# Mutations in a minibinder against a MafI family immunity protein

Target, a MafI family immunity protein from Escherichia: MMTTATGIELKEFGENFHDRLSEDELNYALSYIDFGEEPLAFEILCDYICENDLVITKSEYEHLCSF

Starting design, a 94-residue minibinder: MDVFRMVESLSFTEEDRDEYIRFRLAVLEFLYTGEEASSLEEELESELYMARYLLVREVSLVERYPEISPSLADRAFERAIEHAEKIAELEEIL

Co-folded model of the target and the binder:
């Protein structure tokens, strides 16, 4: 199954979080993109960002809103 | 803790997903601004709503993924347990 343009962008966005989320957390969220579940991957990534109370930038917030 | 039984009483639609996303974006806005504007009771009720939504979502993944990716199904089950425990805690407070 081919990854969409949105899926590519979401993976690239999530890769910026390796220093703020564990590999296990990122893999769980982003792996769903490979199964064509981009909306789910987005939800899980947001879950982890919120659950861990991560510090994010305004640019990151605006990017999350665009998905 | 029987997460499969807990979800039998819960029902969510696409409208609930839209509400969940809207709530998450509001939390994300707080994370970059640092401003808080809700009462403790409102925060706890919102957390209970979200934990219920997440429990239903995670149980769905536990049911869908064992043949596709056992590791994703295992992780989804762990998260379902976490959300079920959060629900129980919040229901005792509220």

The site was largely helical, with an aromatic patch (target Y28, Y32, F35), an acidic stretch (E43, D47, E51) and a hydrophobic patch (I49, C50, I56, Y61, L64). Binder helix 2 covered the hydrophobic patch, helices 3 and 4 met the aromatics, and arginines paired with the acids.

All structures and binding outcomes are predictions from modeling, not measurements. Each trial was compared with the reference, the best design up to that point, and only improvements were carried forward.

## R17H and L31N

With R17H and L31N, predicted binding held about level. Binder H17 lost the arginine's salt bridge to target E43. Binder N31 traded packing on target I49 and D53 for hydrogen bonds to the backbone of target I49, L54 and I56. Loss and gain may have canceled out.

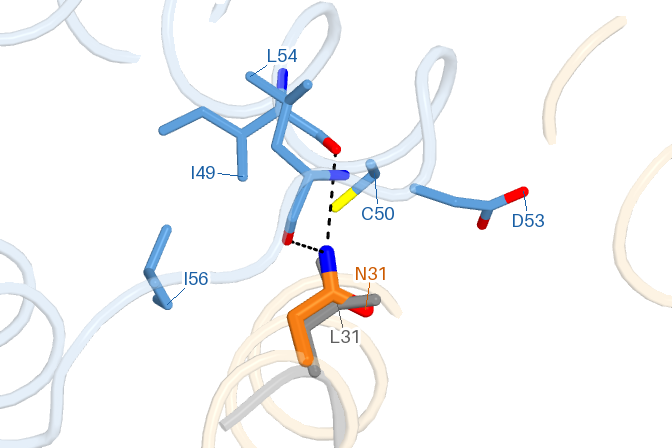
Binder L31N near target I49, D53, L54 and I56, with the old side chain gray, the new one orange and target residues blue. Dashes in these pictures mark polar contacts in a single prediction; the text counts only contacts that most of the models share.

## Y32A and L72N

Predicted binding after Y32A and L72N was better than that of the reference, and both were kept. Binder A32 still touched target I56 and Y61 but no longer K58. Binder N72 left target F35, stayed against target Y28 and Y32, and added a hydrogen bond to S31. A small amide may suit this spot by bonding to a hydroxyl among the rings, although either mutation could have supplied the gain.

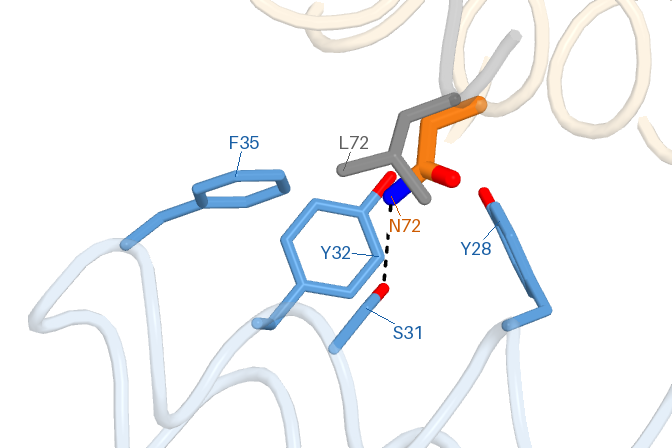
Binder L72N beside target Y28, S31, Y32 and F35.

## R75H and A76L

Carrying R75H and A76L, the binder was predicted to bind worse than the reference. Binder R75 had lain against target Y28 and hydrogen-bonded to Y48, whereas the shorter histidine only grazed Y48. Binder L76, like the alanine, hardly reached target Y28, so its bulk apparently offered no compensation.

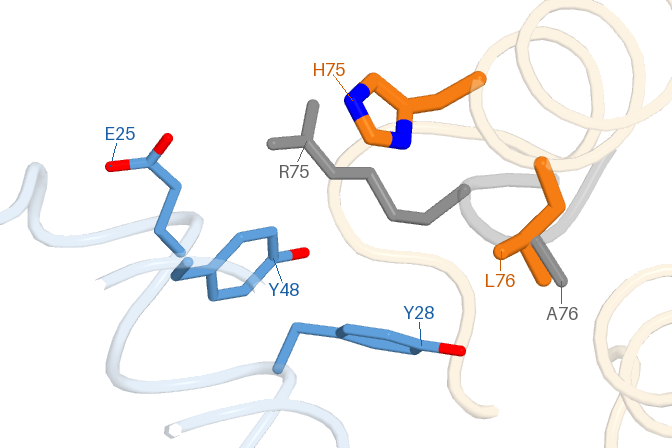
Binder R75H and A76L near target E25, Y28 and Y48.

## L31S and R64K

Adding L31S and R64K loosened the modeled grip on the target. Binder K64 preserved the salt bridge to target E37, making position 31 the likelier cause. Leucine there had packed against target I49, D53 and I56. Serine only brushed the surface, without the backbone hydrogen bonds that asparagine had made.

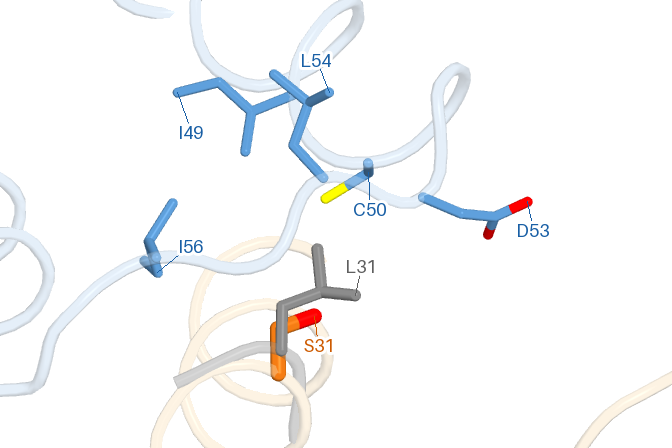
Binder L31S near target I49, D53, L54 and I56.

## R24E and E58P

When R24E and E58P were introduced, the predicted complex was far weaker, and no reliable binding mode emerged. Binder R24 had rested on target C46, and binder E58 had hydrogen-bonded to target Y28. Glutamate near the acidic stretch could be repelled, and proline could distort helix 3, but the two effects were not separated.

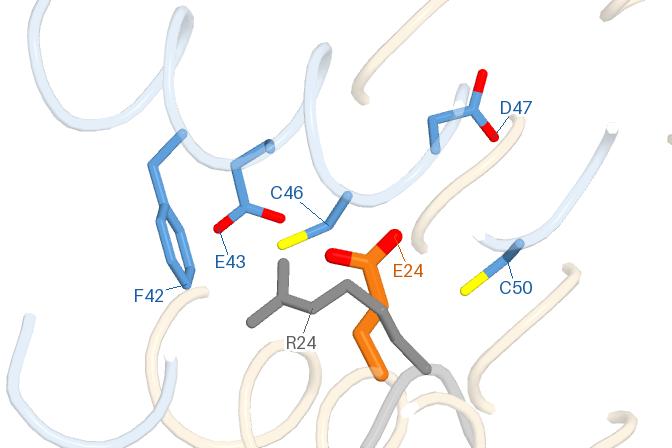
Binder R24E near target E43, C46, D47 and C50.

## L54K

L54K yielded a tighter predicted binder and was kept. The lysine retained the leucine's packing against target D47 and added a salt bridge to E51, while binder H83 lost its hydrogen bond to that glutamate. Lysine's hydrocarbon stem and charged tip probably suited this acidic surface better than a purely nonpolar side chain.

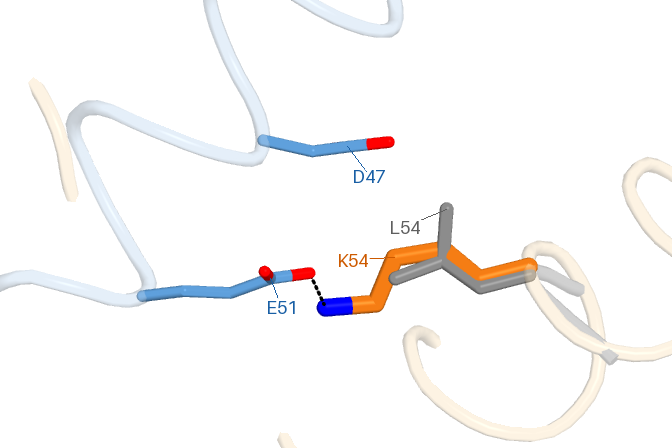
Binder L54K beside target D47 and E51.

## T33E and R75N

For T33E with R75N, predicted binding worsened. Binder T33 had lightly touched target K58, and the glutamate formed no lasting contact despite its complementary charge. Binder N75 stayed on target Y28 but lost the hydrogen bond to Y48. Either mutation could have been responsible.

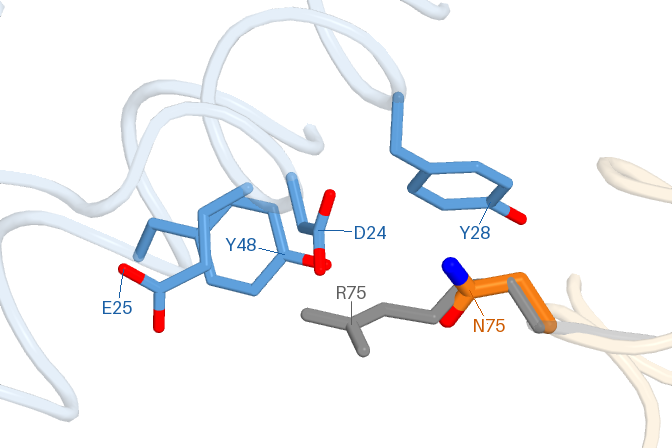
Binder R75N near target D24, Y28 and Y48.

## Y53K and R75Y

Computed binding after Y53K and R75Y fell below that of the reference. Binder Y53 had packed against and hydrogen-bonded to target E43, and lysine replaced neither contact, so positive charge alone seemed insufficient. Binder Y75 lay against target D24 and Y28 but, like histidine and asparagine, made no hydrogen bond to Y48.

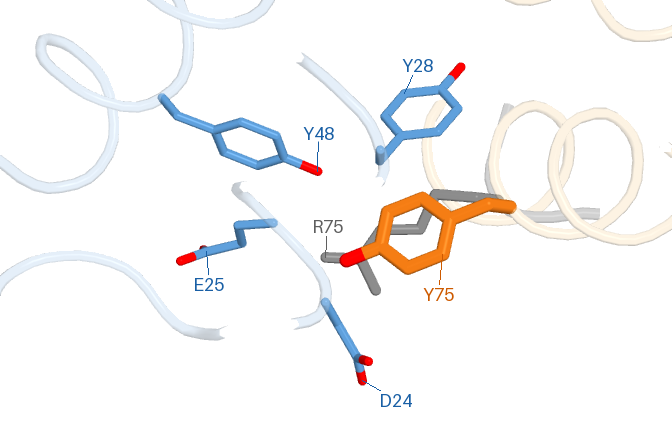
Binder R75Y near target D24, Y28 and Y48.

## K54P and E58S

Carrying K54P and E58S, the binder was expected to bind far worse than the reference. Binder P54 lost the salt bridge to target E51 and scarcely met D47. Binder S58 lost both the packing and the hydrogen bond with target Y28. Proline, which lacks a backbone amide hydrogen, may also have disturbed helix 3.

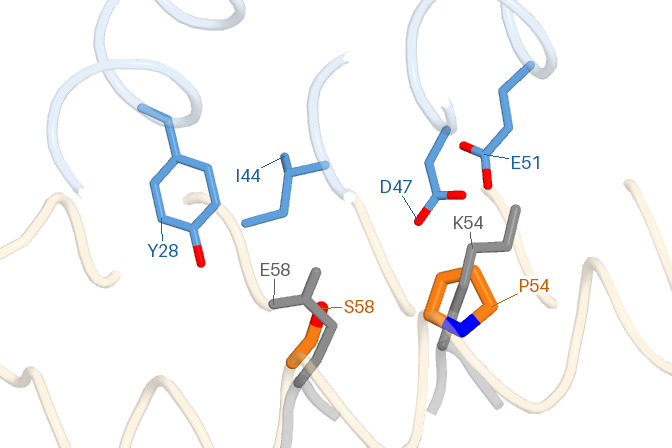
Binder K54P and E58S near target Y28, D47 and E51.

## I21L and S60A

Introducing I21L and S60A improved the predicted grip, and both were kept. Neither position contacted the target consistently before or after, so direct contacts did not explain the gain. Elsewhere, binder L25 came to rest on target Y61, and binder M50 on target C50. Leucine and alanine favor helices more than the residues they replaced, which may have helped.

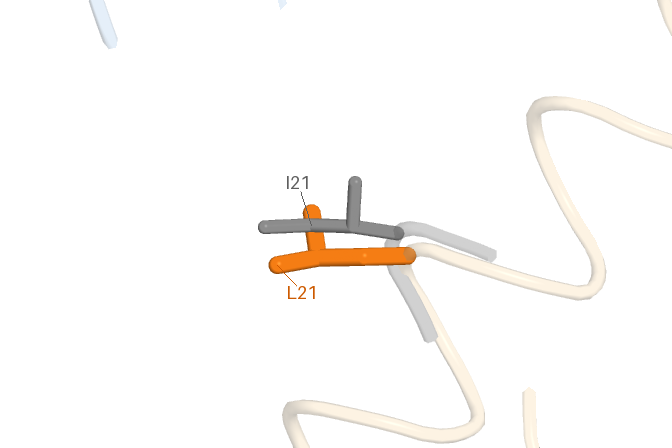
Binder I21L, with no target residue close enough to be drawn.

## L28V and E82D

With L28V and E82D in place, the modeled complex was weaker. Binder L28 had reached target C46, I49, C50, Y61 and L64, whereas the shorter valine retained only Y61 and L64. Binder position 82 made no stable contact in either form, which pointed to an underfilled hydrophobic patch as the likelier cause.

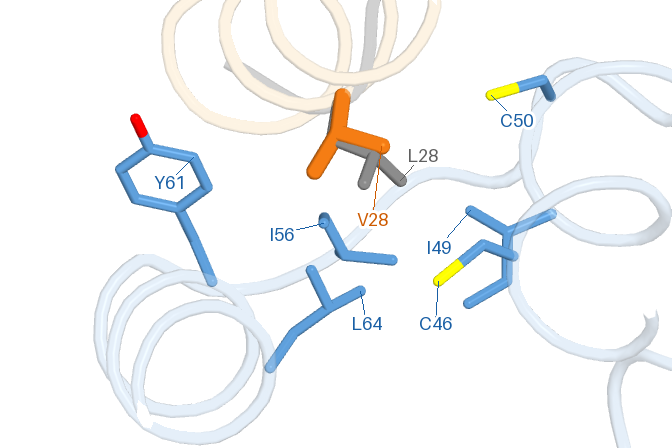
Binder L28V near target C46, I49, C50, Y61 and L64.

## R5K and N72L

R5K with N72L yielded a much looser predicted binder. Binder position 5 lay off the interface with either residue. Restoring leucine at 72 recovered packing on target F35 but removed hydrogen bonds to target S31 and Y32. Together with the earlier gain on introducing N72, this suggested that those bonds mattered more than the extra nonpolar contact.

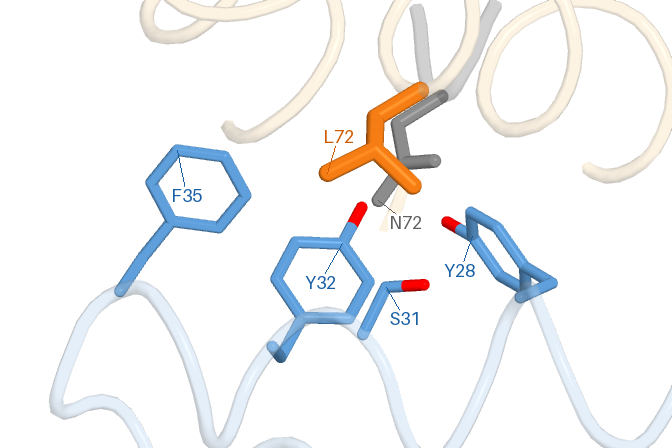
Binder N72L beside target Y28, S31, Y32 and F35.

## K54R and E58T

For K54R with E58T, predicted binding declined. Binder R54 kept the lysine's contacts and added a salt bridge to target D47, but binder T58, like serine before it, lost hold of target Y28. The extra charge pair apparently did not offset that loss, although arginine was not tested alone.

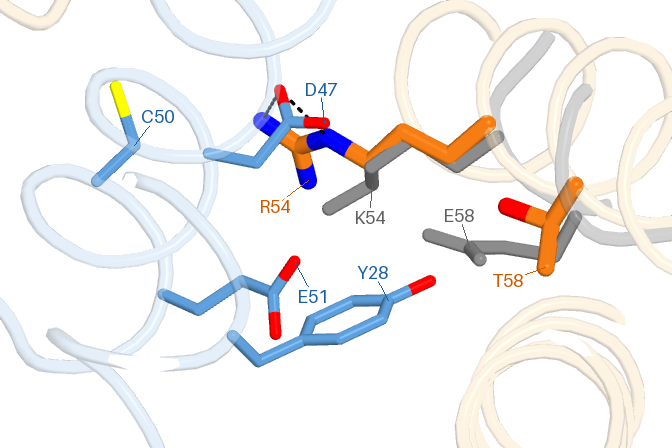
Binder K54R and E58T near target Y28, D47 and E51.

## E82F

Predicted binding after E82F was roughly on par with the reference. Neither side chain engaged the target steadily, which probably explained why binder position 82 tolerated so different a residue.

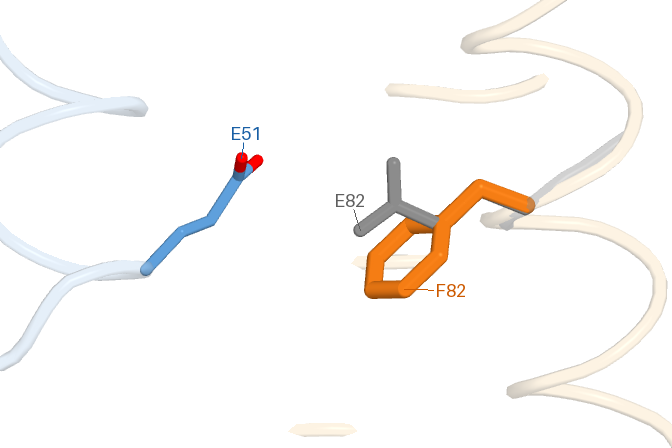
Binder E82F with target E51.

## T33E

Carrying T33E alone, the binder was predicted to bind far worse than the reference. The faint contact with target K58 again disappeared, and binder L25 and L31 came off target Y61 and I56, respectively. These changes hinted at a shift of helix 2 but did not clearly account for so large a drop. T33E may therefore also explain the earlier decline alongside R75N.

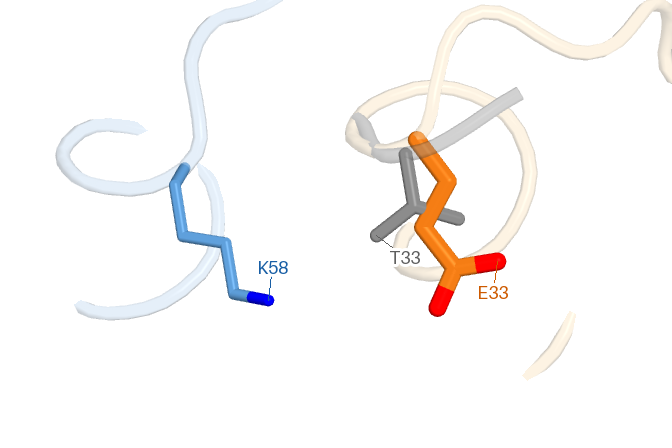
Binder T33E near target K58.

## L61F and Y65L

Adding L61F and Y65L greatly loosened the computed grip. Binder F61 kept target L40 but exchanged target Y32 for E37, while binder L65 kept target Y32 and lost F35. Binder E58 also let go of target Y28. The aromatic patch seemed to fit the original arrangement of leucine and ring better than the reverse.

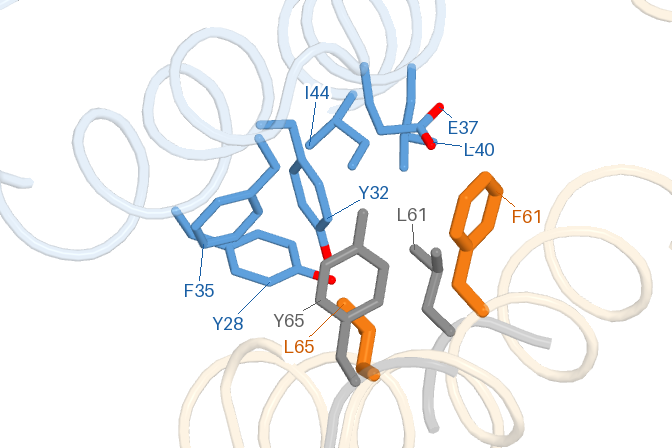
Binder L61F and Y65L near target Y32, F35, E37 and L40.

## L31W and R79F

When L31W and R79F were introduced, the predicted complex was far weaker. Binder W31 lost the packing on target I49 and I56 and only skimmed D53, perhaps because it was too large to fit. Binder F79 still lay against target Y28 and Y48 but could not replace the salt bridge to E51. Both losses may have contributed.

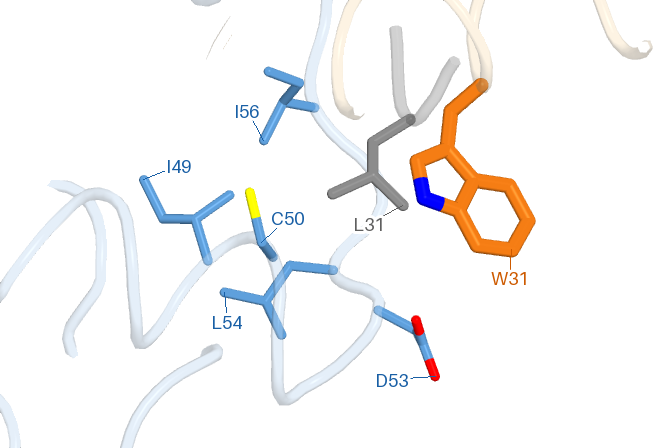
Binder L31W near target I49, D53 and I56.

## Final design

The best design carried Y32A, L72N, L54K, I21L and S60A. It had a confidently modeled interface and was predicted to bind far better than the starting design.

Final sequence: MDVFRMVESLSFTEEDRDEYLRFRLAVLEFLATGEEASSLEEELESELYMARYKLVREVALVERYPEISPSNADRAFERAIEHAEKIAELEEIL

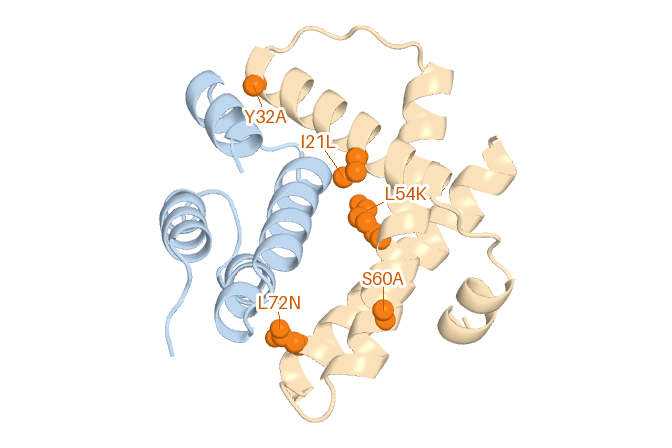
The final complex, with the target pale blue, the binder pale orange and side chains that differ from the start as orange spheres.

## What the target favors

On the hydrophobic patch, the predictions favored leucine at binder positions 28 and 31, with alanine sufficient at 32. Asparagine, bonding to the target backbone, also appeared tolerable at 31.

Along the acidic stretch, they favored long basic side chains, most clearly binder K54 against target E51. Binder R57 and R79 supplied further salt bridges, R24 rested on target C46, and Y53 hydrogen-bonded to target E43.

Around the aromatic patch, they favored packing from binder L61 and Y65 combined with hydrogen bonds: binder N72 to target S31 and Y32, binder E58 to target Y28, and binder R75 to target Y48.

Predicted binding suffered with glutamate at binder position 33. It also fell in designs with proline in helix 3, glutamate at 24, valine at 28, serine or tryptophan at 31, or shorter residues at 58, although each of these was tested only alongside another mutation.